# Designing a minibinder against MbtK

The target is the lysine N-acyltransferase MbtK from Actinomycetes.

Target sequence: MTEPTAPPTPSEVPTAKESPAPEESAASHGPAPAYVSRVPGFGTVVFRVLDPEHDAATVHRWVDDERARFWGMVGHTVERVRDIYAFVDSLETHHAYLIEHDGHPAGLLQTYDPEHDPLGEYYPVRPGDFGIHFLFAPPVTAPRSGYGGALFGAVLDFVWSDPAHLRVVAEPDVRNDRSRRRLRLAGFTEGAEVALDHKRACLYFLERDRDVAGG

Starting binder: MSERVEEAKAHIREILRGILRGGDEEELLARLERLSSYPDPSIRKLRALVQRANDAEDPDDALDLIDGIDDPQLIYYLFVAVINIKKLREREAA

Predicted structure:
């Protein structure tokens, strides 16, 4: 299936979360993570700024896979993946993170300011809108019930950790049934279909919930 | 795909024309430099044209290079680059 190319919307997550502080400890290894989410009954989910040189081979294995076809990088070389994320790393308005679960690479999160993205030309961007794309790798162990939901809950925990973020925006390809179902299960409200220049997408929005934003 | 790619190119062309006529060449070059590791040769050609555009009436030549790009990923990231500049200009004009 040929899909429009863009940072895709990810799939496979039931919701579970807790809201850890952004940086609990930098002591173990390497640079401090951007965020840590401790999820009861699931484990620790860590978000590290993607390092194109260090992480490109791992990301390539995930994105050069039919499972990830809506991510738009099937057939890319490791070098092209590295080059793309070096470009993303140079932007102030777009970011990429490696997701780790209990120390194992678990997926990829990209975030963006819709005001500085082509999406912002297709809907009325509001102050506090914050865009996401995510791709979850298969679990490194046997499949776990609720695995994707717990990971997505941790993604939302990270997004809400910045009080400037008031509404999460996602725009999966209309054909990406898995991602659309994931967003609906997480409580996103379905918006309009938009004919983006690189895909036909359905908008999804999740408003910050004052009662659960801290936890 | 081919229809959506052409729409993206038209949008990019319109924004790029404004950038080149508005004197934002340095900001455009900085973004193109960060795309220069992308394998498509159009980026390197576009950088060269922008670097020489000071007294050239060549916005059409640069815009024609956009027409030759078929890779939707590259089109998306080029779109991100030009939108970023457009929004910076709008912020400063306000």
């Amino acid at each position: 299936m040929t899909e429009p190319t863009a940072p895709p919307t990810p799939s496979e997550v039931p919701t579970a979360k807790e809201s850890p502080a952004p940086e609990e400890s930098a002591a173990s290894h390497g640079p401090a993570p951007a965020y840590v989410s401790r999820v009861p009954g699931f484990g620790t989910v860590v978000f590290r700024v993607l390092d194109p040189e260090h992480d490109a081979a791992t990301v390539h294995r995930w994105v050069d896979d039919e499972r990830a076809r809506f991510w738009g990088m099937v057939g890319h070389t490791v070098e092209r993946v590295r080059d793309i994320y070096a470009f993303v790393d140079s932007l102030e308005t777009h970011h990429a993170y490696l997701i780790e679960h209990d120390g194992h690479p678990a997926g990829l999160l990209q975030t963006y300011d819709p005001e500085h993205d082509p999406l912002g030309e297709y809907y009325p961007v509001r102050p506090g809108d914050f865009g996401i794309h995510f791709l979850f790798a298969p679990p490194v162990t046997a499949p776990r019930s609720g695995y994707g939901g717990a990971l997505f809950g941790a993604v939302l925990d990270f997004v809400w950790s910045d009080p400037a973020h008031l509404r999460v925006v996602a725009e999966p390809d209309v054909r990406n049934d898995r991602s659309r179902r994931r967003l609906r299960l997480a409580g996103f409200t379905e918006g309009a279909e938009v004919a983006l220049d690189h895909k036909r997408a359905c908008l999804y929005f999740l408003e910050r919930d004052r009662d659960v934003a801290g936890g | 795909m081919s229809e959506r790619v052409e729409e993206a190119k038209a949008h990019i062309r319109e924004i790029l024309r404004g950038i080149l006529r508005g004197g934002d060449e340095e900001e455009l070059l900085a973004r193109l430099e960060r795309l220069s590791s992308y394998p498509d040769p159009s980026i390197r050609k576009l950088r060269a044209l922008v670097q020489r555009a000071n007294d050239a009436e060549d916005p059409d030549d640069a815009l024609d290079l956009i027409d030759g790009i078929d890779d939707p990923q590259l089109i998306y990231y080029l779109f991100v680059a030009v939108i970023n500049i457009k929004k910076l200009r709008e912020r400063e004009a306000a």

All structures and binding outcomes here are computed, and none has been checked by experiment.

Round 1. If P72->M is engineered into this binder, the target is predicted to find it a looser partner. The binder's P72, early in helix 5, has no stable target contact, yet the methionine variant cannot be placed with confidence. Proline may help shape the start of the helix. The starting design remains the baseline.

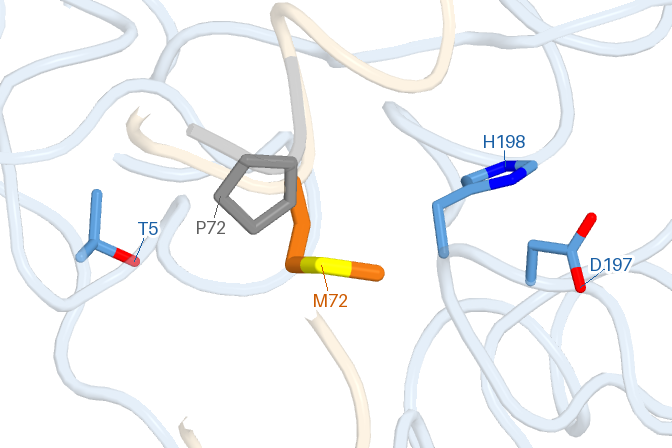
P72->M, with the old side chain gray, the new one orange, and target T5, D197 and H198 blue. Only one of the repeated predictions is pictured each time, with dashes for its possible hydrogen bonds; some don't hold up in repeat predictions, and the text doesn't count them.

Round 2. Here is the call for Y77->F: predicted binding is up. Both rings on helix 5 rest against target I84, F87 and V88, although the binder shifts position. This greasy patch probably suits a ring with no hydroxyl to bury. F77 joins the baseline.

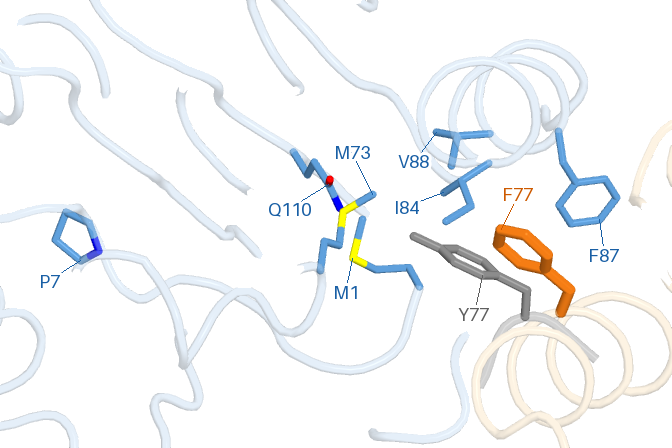
Y77->F amid target residues including M73, I84, F87 and V88.

Round 3. Following H11->K + R31->E, the binder is expected to bind more strongly. On helix 1, H11 touches and hydrogen-bonds to target E121, whereas K11 lies against target Y122. On helix 2, R31 grazes target F87, while E31 finds no lasting partner. Neither change can be credited alone, and both are kept.

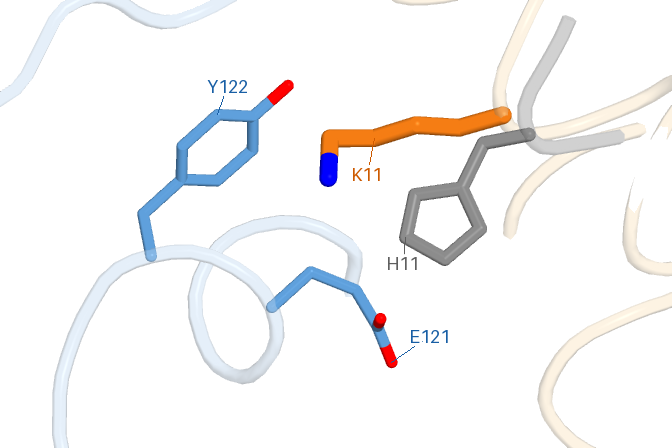
H11->K beside target E121 and Y122.

Round 4. By the model's reckoning, the K11->D + E31->R variant is a far weaker binder than the baseline. K11 had met target Y122 and E31 had no regular contact; now no reliable pose emerges. Since R31 merely restores an earlier residue, suspicion falls on D11, whose negative charge may repel target E121. Both changes are dropped.

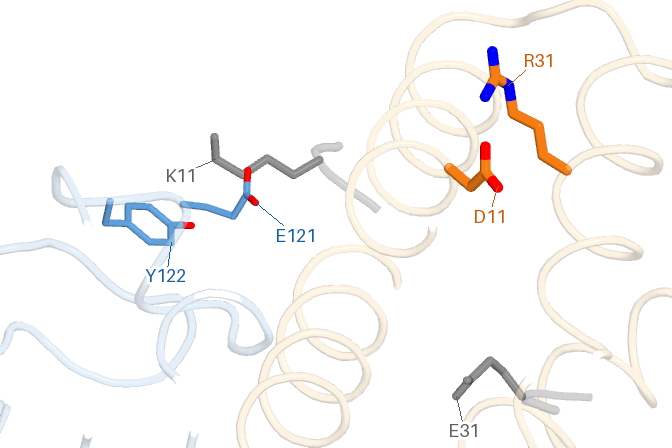
K11->D + E31->R laid onto the earlier design's pose, with target E121 and Y122.

Round 5. Modelled binding strength for I83->T + N84->Q seems far lower than for the baseline. On helix 5, I83 had covered target H116, D117 and P118, while N84 only brushed target T93 and H116. The variant's placement is uncertain. A smaller, polar threonine may cover that loop poorly, but this round cannot separate the two changes. The baseline stands.

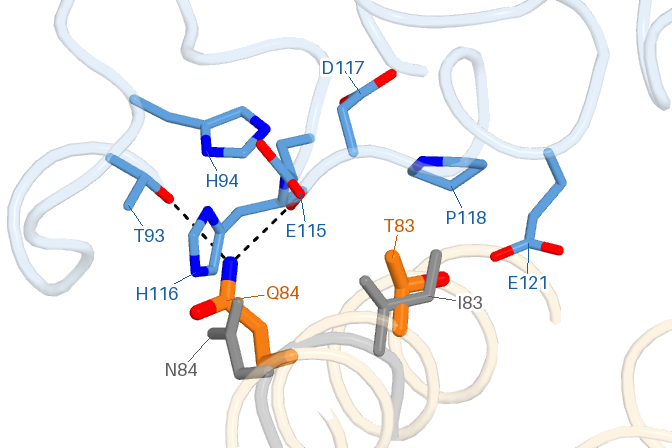
I83->T + N84->Q with target T93, H94, E115 through P118, and E121.

Round 6. Under V5->L, computed affinity holds about steady. Either side chain on helix 1 only skims target D197, so the extra carbon apparently has little to engage. V5 stays.

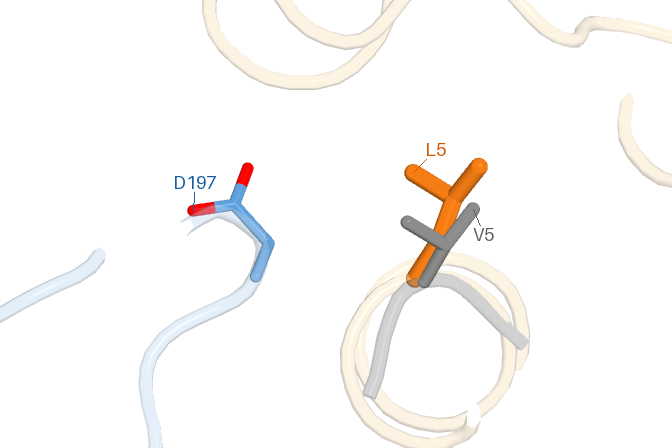
V5->L near target D197.

Round 7. With N84->Q engineered in alone, the binder is predicted to be a tighter partner. Where N84 scarcely reached the target, Q84 hydrogen-bonds to target T93 and the backbone of target H116, and also leans on that histidine. One more methylene seems to bring the amide within reach. Elsewhere, binder R4 gains contact with target K199 and moves clear of the like-charged target R200, while binder F77 loses target V88. Q84 is kept, and its result points to I83->T as the harmful change in round 5.

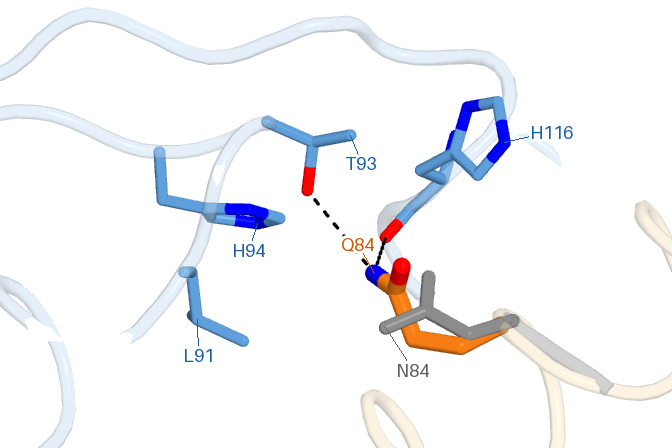
N84->Q with target L91, T93, H94 and H116.

Round 8. The call for Q73->N + F79->S is that predicted binding is sharply down. On helix 5, Q73 lay against target I84; N73 instead hydrogen-bonds to the backbone of target W71 and touches target G72, M73 and H76. F79 spanned target P118, E121 and Y122, but S79 reaches only P118. The binder shifts, and its R4 loses target L196 and D197. Losing the broad ring is a plausible cause, though either change could contribute. Neither is kept.

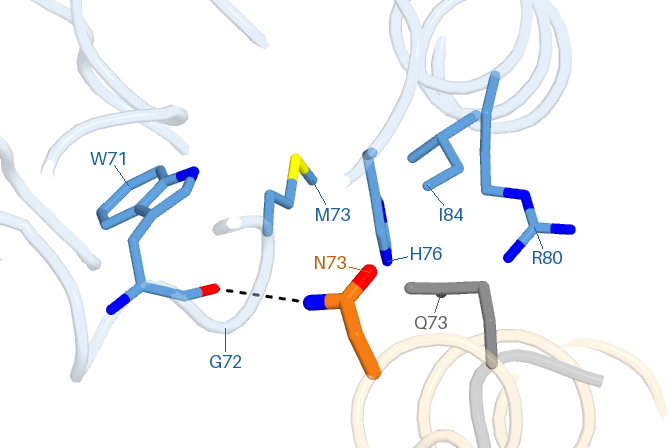
Q73->N with target W71, G72, M73, H76, R80 and I84.

Round 9. Following Y38->L + Q84->M, the modelled binder holds the target more weakly. The binder's loop position 38 trades a hydrogen bond to target R80 for contact with target F87. M84 lacks glutamine's amide, loses both hydrogen bonds and only grazes target H116. That loss may explain the decline, but it is not tested separately. The baseline is unchanged.

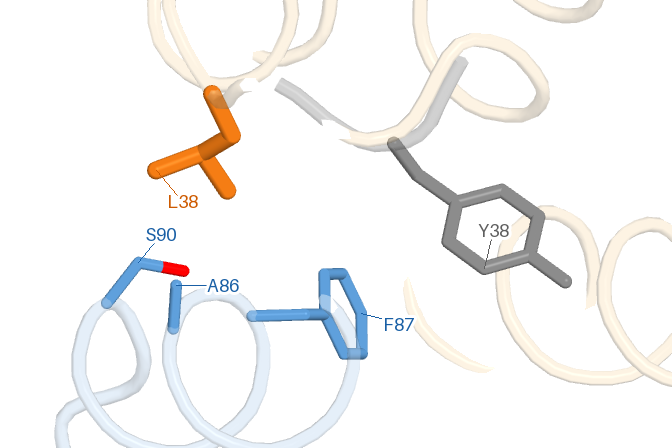
Y38->L, with the old binder laid onto the new pose, near target A86, F87 and S90.

Round 10. The model rates V80->F a much weaker binder than the baseline. V80, on helix 5, sits against target L91 and P118; F80 keeps L91 but exchanges P118 for target H94. Binder Y38 gains target F87, but both its hydrogen bond and binder D71's salt bridge to target R80 disappear, as does binder R34's bond to the backbone of target S90. The ring may be too bulky for the binder to sit as before. V80 stays.

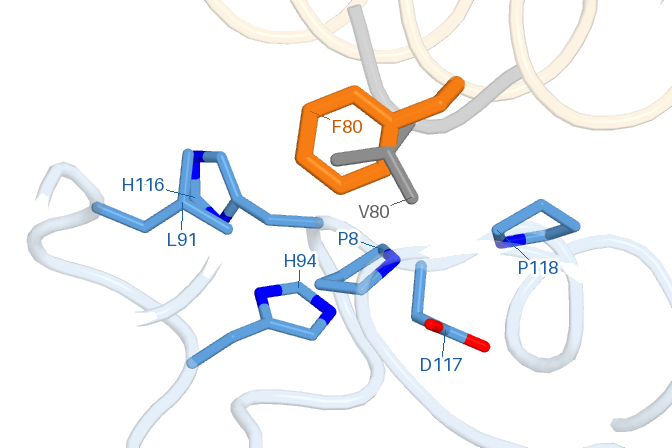
V80->F among target residues including L91, H94, H116 and P118.

Round 11. Predicted binding strength for S37->A + Y38->F seems higher than for the baseline. Position 37, on helix 2, makes only glancing contact with target D83 either way. F38 gives up tyrosine's hydrogen bond to target R80 and settles against target D83, I84 and F87, while binder F77 regains target V88. Fuller coverage of this largely nonpolar patch may outweigh the lost bond, though alanine could also help by stabilizing the helix. Both changes enter the baseline.

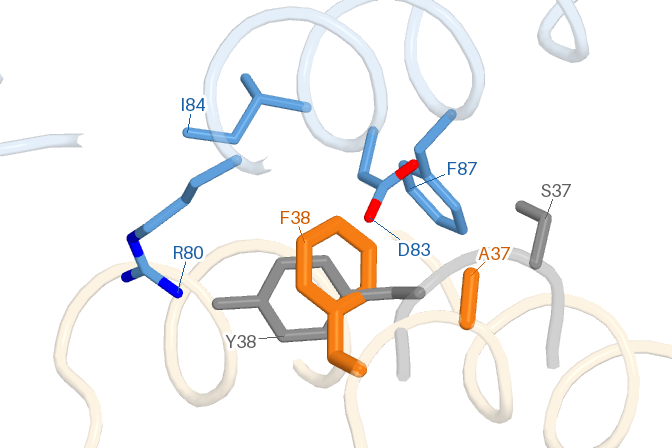
S37->A + Y38->F with target R80, D83, I84 and F87.

Round 12. Under P41->A, expected affinity falls steeply. Neither residue at this helix 3 position touches the target consistently, so direct contacts do not explain it. Elsewhere, binder R34 and L35 lose target F87, and binder F38 loses target I84, although binder K11 and V80 gain contacts. Proline perhaps holds the preceding loop and helix in place. P41 is retained.

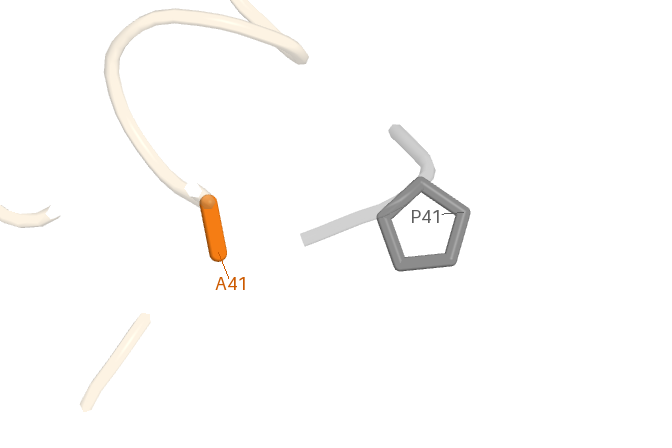
P41->A, with the old binder laid onto the new pose and no target residue close enough to draw.

Round 13. If V80->L is introduced, the target is expected to find the binder a looser partner. L80 keeps valine's contacts with target L91 and P118 and adds target F87 and H94. Other contacts form too, but binder F38 loses target D83 and I84, and binder Q73 leaves I84 for target R80. As with phenylalanine, extra bulk seems to unsettle neighboring contacts. V80 again stays.

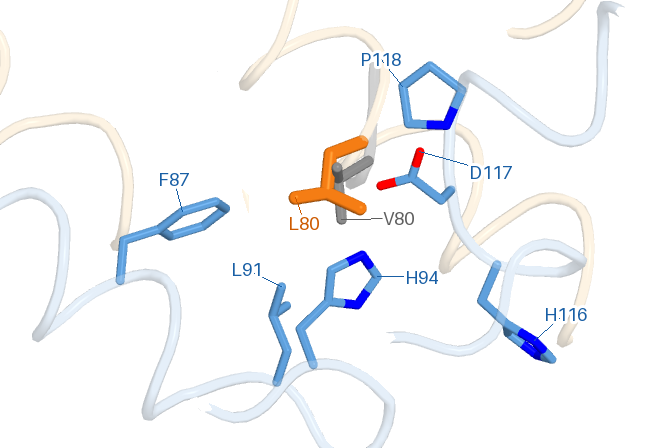
V80->L with target F87, L91, H94 and H116 through P118.

Round 14. For F79->Q + V80->F, the computed call is that binding is far down. F79 had rested on target P118 and E121, and V80 on target L91 and P118; the variant has no dependable pose. F80 was already very damaging in an earlier baseline, so Q79's share is unknown. Both changes are discarded.

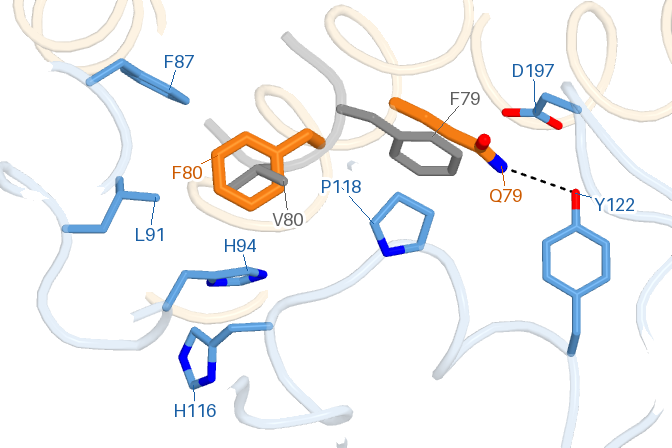
F79->Q + V80->F among target residues including L91, H94, P118 and Y122.

Round 15. Following Q73->E, the binder is predicted to bind more weakly. Q73 touched target I84, whereas E73 forms a salt bridge with target R80 and touches and hydrogen-bonds to target H76. Meanwhile, binder F77 loses target V88 and binder V80 loses target L91. The new polar bonds apparently fail to repay the lost nonpolar contact, and Q73 remains.

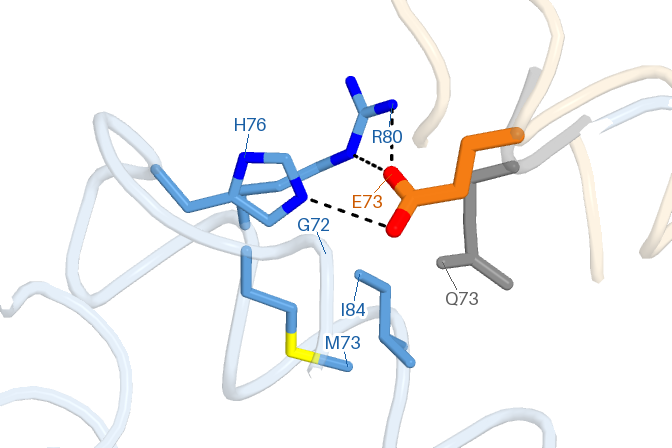
Q73->E with target G72, M73, H76, R80 and I84.

The best design is the baseline from round 11, carrying H11->K + R31->E + S37->A + Y38->F + Y77->F + N84->Q. It is predicted to bind far better than the start, with a confidently modelled interface.

Final binder: MSERVEEAKAKIREILRGILRGGDEEELLAELERLSAFPDPSIRKLRALVQRANDAEDPDDALDLIDGIDDPQLIYFLFVAVIQIKKLREREAA

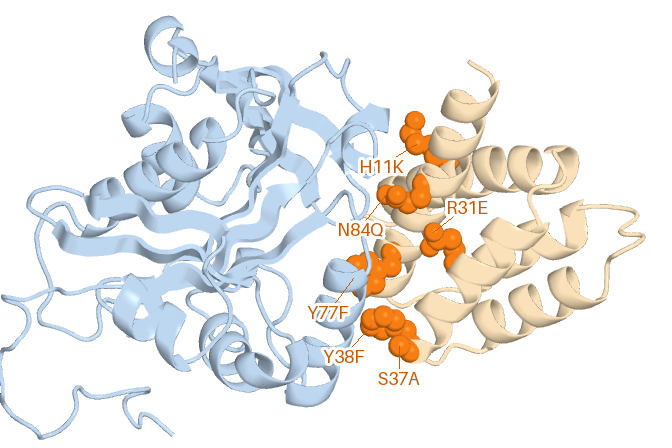
The final complex, with the target pale blue, the binder pale orange, and side chains that differ from the start as orange spheres.

The predictions favor a binder that covers the target's nonpolar I84, F87 and V88 patch with phenylalanines at positions 38 and 77, supported by binder L35. Helix 5 carries most of the interface. There, binder Y76, F79, V80 and I83 gather around target P118: position 80 does best with compact valine, while 79 and 83 appear to need substantial hydrophobic side chains. At binder position 84, glutamine supplies an amide that reaches target T93 and the H116 backbone.

Around this core, the favored design keeps salt bridges from binder D71, K86 and K87 to target R80, E121 and E115, respectively, although those binder positions are never varied. Binder K11 rests on target Y122, and neutral binder Q73 on target I84. The predictions argue against extra bulk at binder position 80, an acid at 73 or probably 11, and replacing the prolines at 41 and 72, even though neither makes steady target contact.